Scientist: The target is mouse Prolactin-8A8: IPACMAEKSGCWNPRMETFDSAIRKAETLRTVSKQFYVELYHNQFSSGKFATLTSKLVRRDEIVFRAASHCHSTLTNPPNKGIQYITIEIPEYLKTLINYVGAWISPLFHLVIELSAMKDVPETILSKAKEIEENNRQILRDLRWIITEVYPTSKKKEIFPSWELLSFLKSSSRNSKFLAMFNLSHCLEYDTQFFLFHLRILKCRITGKDC

The starting design is a 64-residue minibinder: MTEIQKEIKEEIKKLTPKEQFFVGLVYLVKGDELDDEEQLYIVRYIKKNPTSEAAQKLIERLLN

Backbone model:
């Protein structure tokens, strides 16, 4: 079936609905990721560990600050300067966003598993982690559908960078788990904002709407 | 700056970004607990073992 219904003045585009769905999920993902980040800083489950790690960032060497702010998602090389957003070819931009959200599939899957296994995890933290994981997975599904429909002949190789702290998250050591969650929560909060920004740009470029 | 502190800086410059990330993580966790000899040991150990598991072992042993 064609992507556009045979209406002369009003063409319904299934890709438009999928973009709108992905954007709504990305908005939820951003909101809940912020809530998750804030909750980890305030809930007794994690706040002591997070405060300790935060205090260790004060007056520290550049190497320490760079490590604390390192996010594995940057390896996907998303556009990060104004002209790049409009000069990158649309299929390449889509592939980059697929890899960007894809970089979070494994960390979020394991986050839910590891939190679920911890006896003292608050439901407020676990439920947010589950919602984040689900929304990220659904966004990836939507993007895969968009690239298949818009660029059916495009080469579809996906390369999801590995998260360096996965083994820390899976460790029996609570200190290692909380170091991993510290990095994850910071990176996720930033990435979900930047991803929503990208997705809105991409929708504008593909559909002409919401520019 | 002491001679060992200069050596630490020179050895860090030789590291890949991945190696620097793992050294930075160990320094983050231990903070002010590391003397200069321990700092240099960590740089050299990570250079030989540039894995998340190696960094994790250093952090866990130093925390316990």
């Amino acid at each position: 079936i064609p992507a556009c219904m045979a209406e002369k003045s009003g063409c319904w585009n299934p890709r438009m609905e999928t973009f709108d769905s992905a954007i709504r999920k990305a908005e939820t993902l951003r909101t809940v990721s912020k809530q998750f980040y804030v909750e980890l800083y305030h809930n007794q489950f994690s706040s002591g560990k997070f405060a300790t790690l935060t205090s260790k960032l004060v007056r520290r060497d550049e190497i320490v600050f760079r490590a604390a702010s390192h996010c594995h998602s940057t390896l996907t090389n998303p556009p990060n300067k104004g002209i790049q957003y409009i000069t990158i070819e649309i299929p390449e931009y889509l592939k980059t966003l697929i890899n960007y959200v894809g970089a979070w599939i494994s960390p979020l899957f394991h986050l839910v598993i590891e939190l679920s296994a911890m006896k003292d995890v608050p439901e407020t933290i676990l439920s947010k982690a589950k919602e984040i994981e689900e929304n990220n997975r659904q966004i990836l599904r939507d993007l895969r559908w968009i690239i298949t429909e818009v660029y059916p002949t495009s080469k579809k190789k996906e390369i999801f960078p590995s998260w360096e702290l996965l083994s820390f998250l899976k460790s029996s050591s609570r200190n290692s788990k909380f170091l991993a969650m510290f990095n994850l929560s910071h990176c996720l909060e930033y990435d979900t904002q930047f991803f929503l920004f990208h997705l809105r740009i991409l929708k504008c470029r593909i559909t002409g709407k919401d520019c | 700056m002491t001679e060992i502190q200069k050596e630490i800086k020179e050895e860090i410059k030789k590291l890949t970004p991945k190696e620097q990330f793992f050294v930075g993580l160990v320094y983050l966790v231990k903070g002010d607990e590391l003397d200069d000899e321990e700092q240099l040991y960590i740089v050299r150990y990570i250079k030989k073992n540039p894995t998340s598991e190696a960094a994790q072992k250093l952090i866990e042993r130093l925390l316990n």

Where do they meet?

Colleague: Binder helix 2 lies against target I63, V64, A67, L165 and L179. Helix 4 meets target F168 and nearby serines, and binder D32 forms a salt bridge with target R60. All structures and outcomes here are unverified predictions, computed rather than measured.

Scientist: Binder S52 hydrogen-bonds to target S167 and the E164 backbone and rests on F168, while binder N64 has no steady partner. Does S52D/N64D bind better or worse?

Colleague: Neither; predicted binding is about the same, so the start remains the working design. D52 only grazes target E164 and S167, and D64 brushes target N175. The serine's hydrogen bonds may be dispensable.

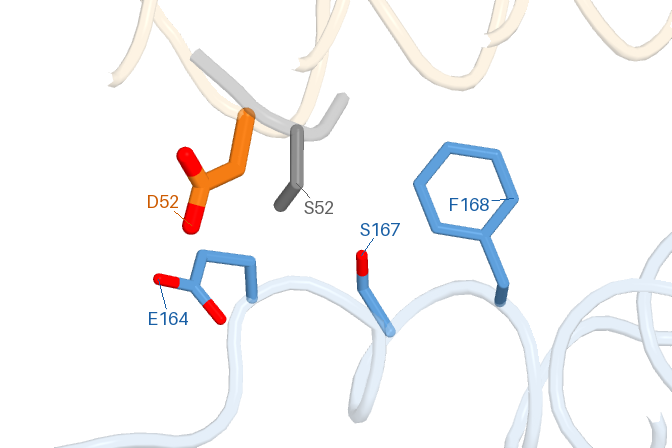
S52D beside target E164, S167 and F168, with the old side chain gray, the new one orange and target residues blue. Here and below, any dashes link polar atoms that lie close in one sampled model; the discussion ignores those that don't recur across predictions.

Scientist: Say we make Y27F/Q56I. Binder Y27 skims target R60, I63 and V64; Q56 hydrogen-bonds to target S167 and S171 and touches F168. Gain, loss or no real change?

Colleague: A slight predicted gain, and this becomes the working design. F27 skims target I63 and V64, while I56 nestles against target S167, F168, S171 and S176. Binder F22 and L25 also reach target F168. Nonpolar packing around that ring may help, though neither change is tested alone.

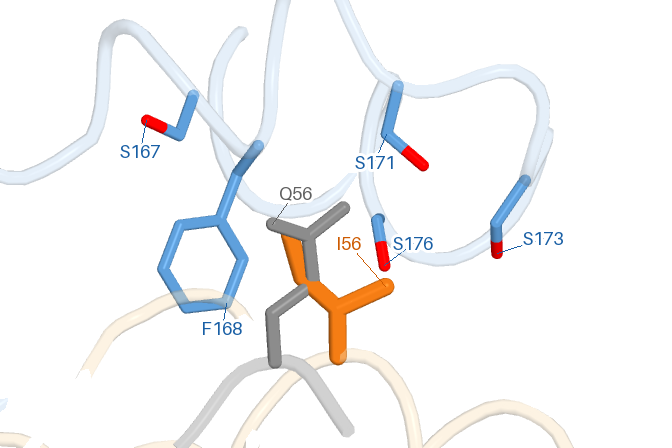
Q56I with target S167, F168, S171, S173 and S176.

Scientist: Binder loop residues P50 and N64 have no steady target contacts. Is P50N/N64D harmful or helpful?

Colleague: Harmful, by prediction, so it is dropped. N50 finds no partner, D64 grazes target S173, and binder F22 and L25 leave target F168. Losing proline might loosen the loop, but the changed residues' contacts don't explain the result.

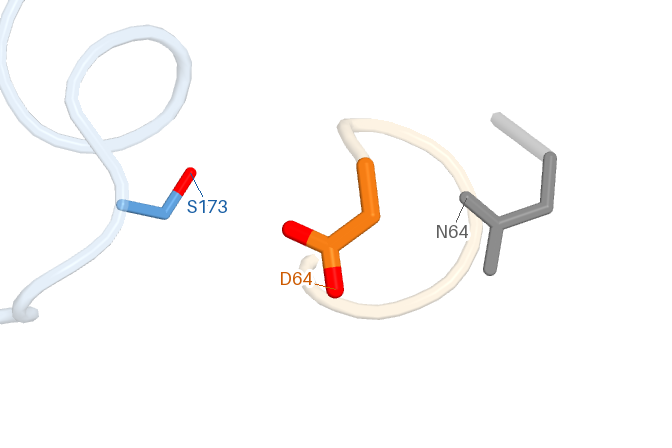
N64D near target S173, with the old binder overlaid on the new pose.

Scientist: I'm considering G24L/S52V. Binder G24, in helix 2, lightly touches target I63, V64 and A67; S52 hydrogen-bonds to target S167 and meets F168. Better or worse?

Colleague: Far worse in the prediction, and the working design stays. The binder cannot be placed reliably, so there are no new contacts to interpret. Leucine may not fit where glycine faces the target helix, though valine could also contribute.

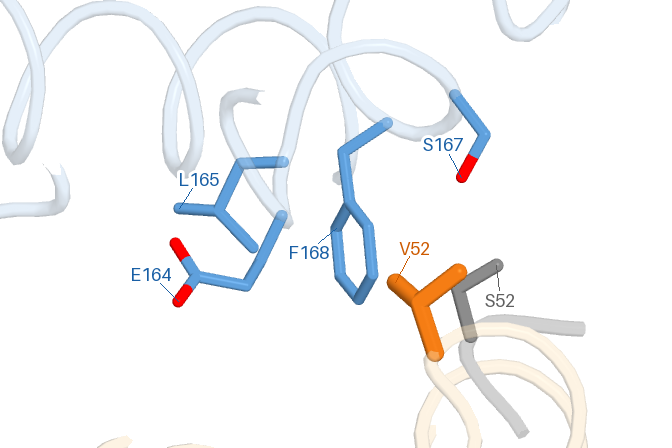
S52V with target E164, L165, S167 and F168.

Scientist: Suppose we put Q20I/L25W into helix 2. Q20 touches target I63 and hydrogen-bonds to R66; L25 sits among target A67, F168 and L179. Gain or loss?

Colleague: A large predicted loss, so neither is kept. I20 still meets target I63. W25 hydrogen-bonds to the target A67 backbone and contacts A67, A68, L165, L179 and N183, but binder F22 and V23 lose their packing. The bulky ring may displace its neighbors.

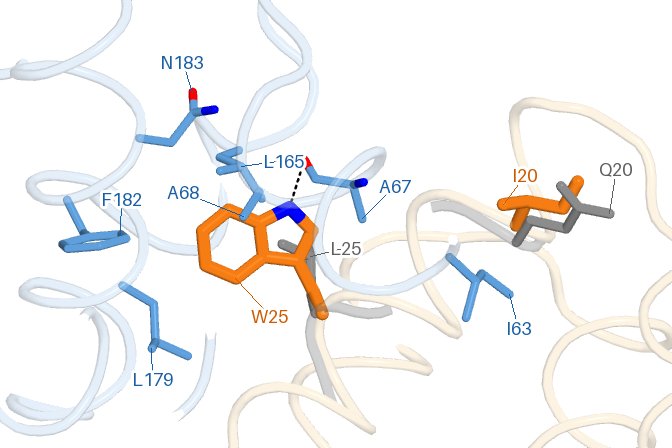
Q20I/L25W with target I63, A67, A68, L165, L179, F182 and N183.

Scientist: Does E33D/A55V help or harm? Binder loop residue E33 has no lasting target contact, and A55, in helix 4, touches target F168.

Colleague: It is predicted to help, and both join the working design. D33 remains unengaged, while V55 lies against target F168. Valine plausibly covers that ring more fully than alanine, although an effect of D33 can't be excluded.

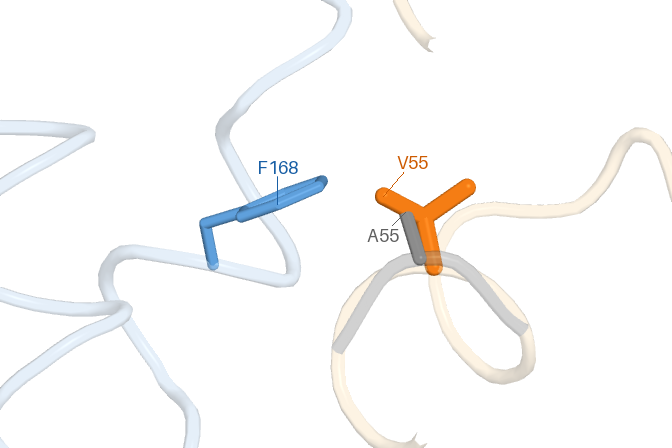
A55V beside target F168.

Scientist: What about ordering T16S/S52P? Binder loop residue T16 has no steady partner; S52 now hydrogen-bonds to the target E164 backbone and touches F168. Better or worse?

Colleague: Slightly better predicted binding, and both carry forward. S16 makes no steady contact, P52 rests on target S167 and F168, and binder F27 settles against target I63. Proline often suits the start of a helix, so it may steady helix 4 while offering a nonpolar face.

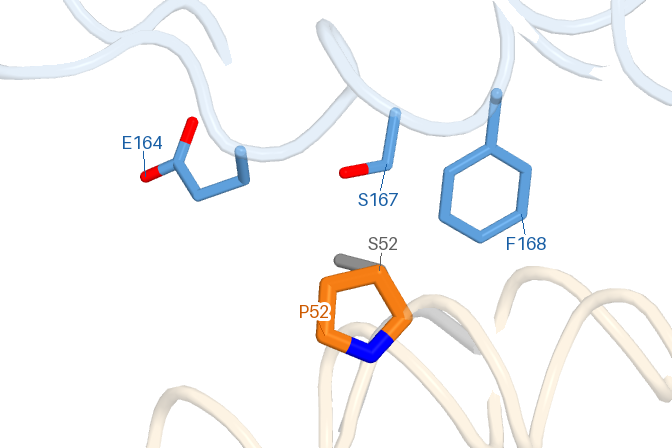
S52P with target E164, S167 and F168.

Scientist: Say we introduce G24E/I56F. Binder G24 grazes target I63, V64 and A67, and I56 contacts target S167, F168, S171 and S176. Gain or loss?

Colleague: A large computed loss; the working design stands. E24 presses against target I63, R66 and A67 and hydrogen-bonds to the A67 backbone. F56 keeps the isoleucine's partners except S176. Binder V23 loses target I63, and L25 loses target A67. As with leucine, crowding at position 24 is plausible, but F56 may share the blame.

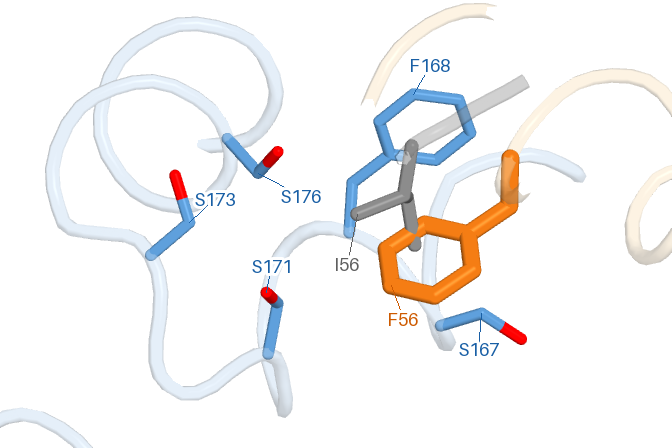
I56F with target S167, F168, S171, S173 and S176.

Scientist: Binder Q20 now just brushes target I63 and R66, while L25 meets target A67 and L179. Is Q20F/L25F harmful or helpful?

Colleague: Very harmful, as modelled, and it is set aside. F20 contacts target I63 and A67; F25 contacts target L165, L179 and N183. Binder I12, V23 and F27 all lose target I63, suggesting that the added rings disrupt the existing fit.

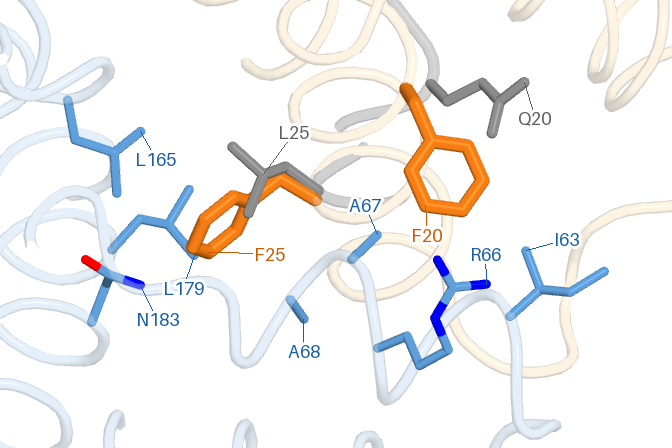
Q20F/L25F with target I63, R66, A67, A68, L165, L179 and N183.

Scientist: Would I12A/I59L bind better or worse? Binder I12, in helix 1, leans on target I63; I59, in helix 4, skims target F168, S176 and L179.

Colleague: Predicted binding drops slightly, so both isoleucines stay. A12 has no steady contact, and L59 only grazes target F168 and L179. Alanine is probably too short to help cover target I63.

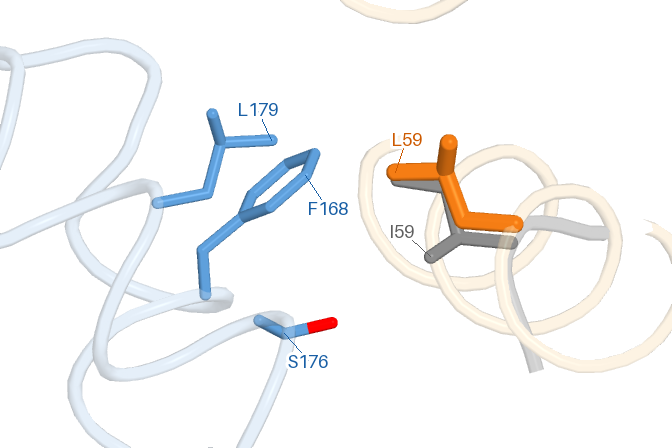
I59L with target F168, S176 and L179.

Scientist: Take I56F/E60R, in helix 4. I56 lies against target S167, F168, S171 and S176, and E60 against target S173. Gain, loss or no real change?

Colleague: An expected loss, so it isn't adopted. F56 trades target S167 for S173, R60 finds no steady partner, and binder F22 leaves target F168. Phenylalanine may fit this serine-lined patch less well than isoleucine, though it never appears as a lone change.

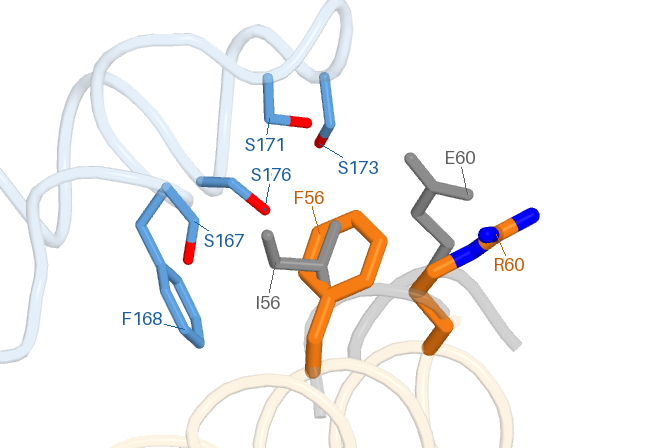
I56F/E60R with target S167, F168, S171, S173 and S176.

Scientist: Binder F21, in helix 2, spans target A67, H70, E164 and L165; E53, in helix 4, brushes target S167. Does F21L/E53Q harm or help the complex?

Colleague: It is predicted to harm it, leaving the working design unchanged. L21 exchanges target A67 for A68, Q53 has no steady contact, and binder L25 loses target A67 and L179. The broad aromatic ring may help seat helix 2.

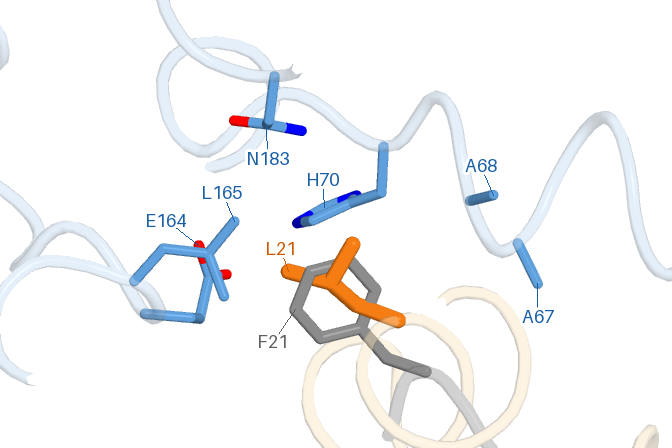
F21L with target A67, A68, H70, E164, L165 and N183.

Scientist: I'm weighing L25W/V29Q, both in helix 2. L25 touches target A67 and L179; V29 also meets L179 and makes a backbone hydrogen bond with target K56. Better or worse?

Colleague: Far worse predicted binding, so neither stays. W25 spreads across target A67, A68, L165, L179, F182 and N183. Q29 keeps the backbone bond but swaps L179 packing for a hydrogen bond to target N175. Binder I56 loses target S171, and E60 loses target S173. Tryptophan again seems too large, despite its wider reach.

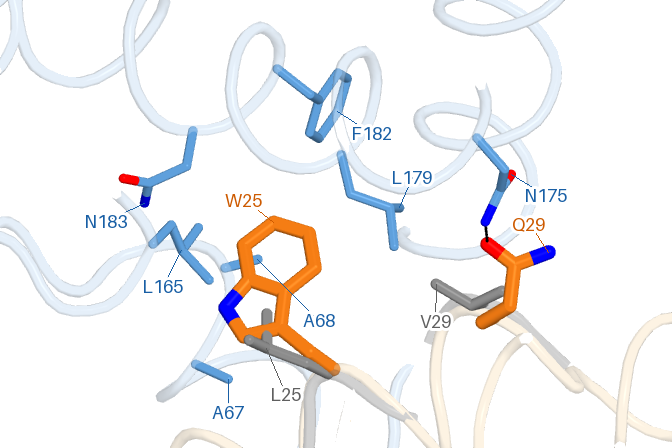
L25W/V29Q with target A67, A68, L165, N175, L179, F182 and N183.

Scientist: Say we engineer L25Q/P52F. Binder L25 sits against target A67 and L179, and P52 against target S167 and F168. Gain or loss?

Colleague: A large predicted loss, and it isn't kept. F52 retains proline's partners. Q25 hydrogen-bonds to the target A68 backbone and touches L165, giving up A67 and L179. Burying a polar amide in this nonpolar patch may cost more than the bond repays, though F52's bulk could matter too.

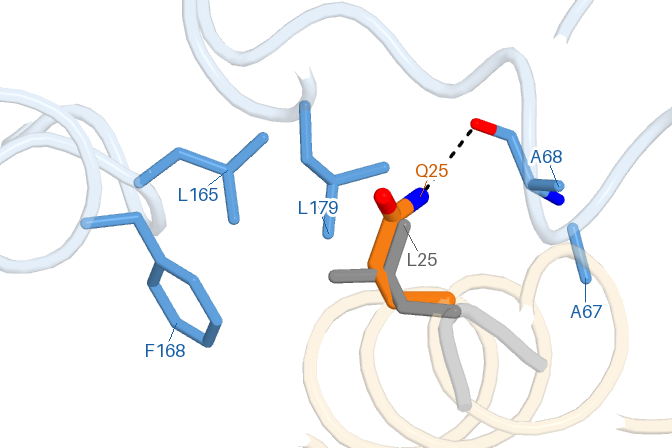
L25Q with target A67, A68, L165, F168 and L179.

Scientist: Which design is best overall?

Colleague: The one carrying T16S/Y27F/E33D/S52P/A55V/Q56I. Its interface is confidently modelled, and it is predicted to bind far better than the start: MTEIQKEIKEEIKKLSPKEQFFVGLVFLVKGDDLDDEEQLYIVRYIKKNPTPEAVIKLIERLLN

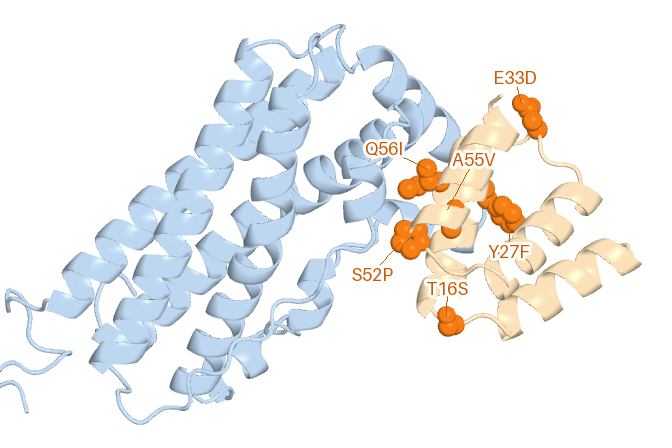
The whole final complex, with the target pale blue, the binder pale orange and side chains that differ from the start as orange spheres.

Scientist: So what does this target want from a binder?

Colleague: The predictions favor closely fitted nonpolar side chains. Binder I12, V23 and F27 gather around target I63, while F22, P52, V55 and I56 surround target F168. Binder F21 lays an aromatic ring across target A67, H70, E164 and L165; L25 links target A67 and L179; and L28 meets target L53, K56, L57 and V64. Polar support comes from binder V29's backbone bond to target K56 and acidic D32 beside target R60.

Because the changes come in pairs, individual preferences are inferences. Still, the predictions favor keeping glycine at binder position 24, leucine at 25 and proline at 50. They disfavor larger residues at 24, aromatics or glutamine at 25, phenylalanine at 56, and trimming F21 or, mildly, I12. An added contact or hydrogen bond seems to be worth little when neighboring residues lose their fit.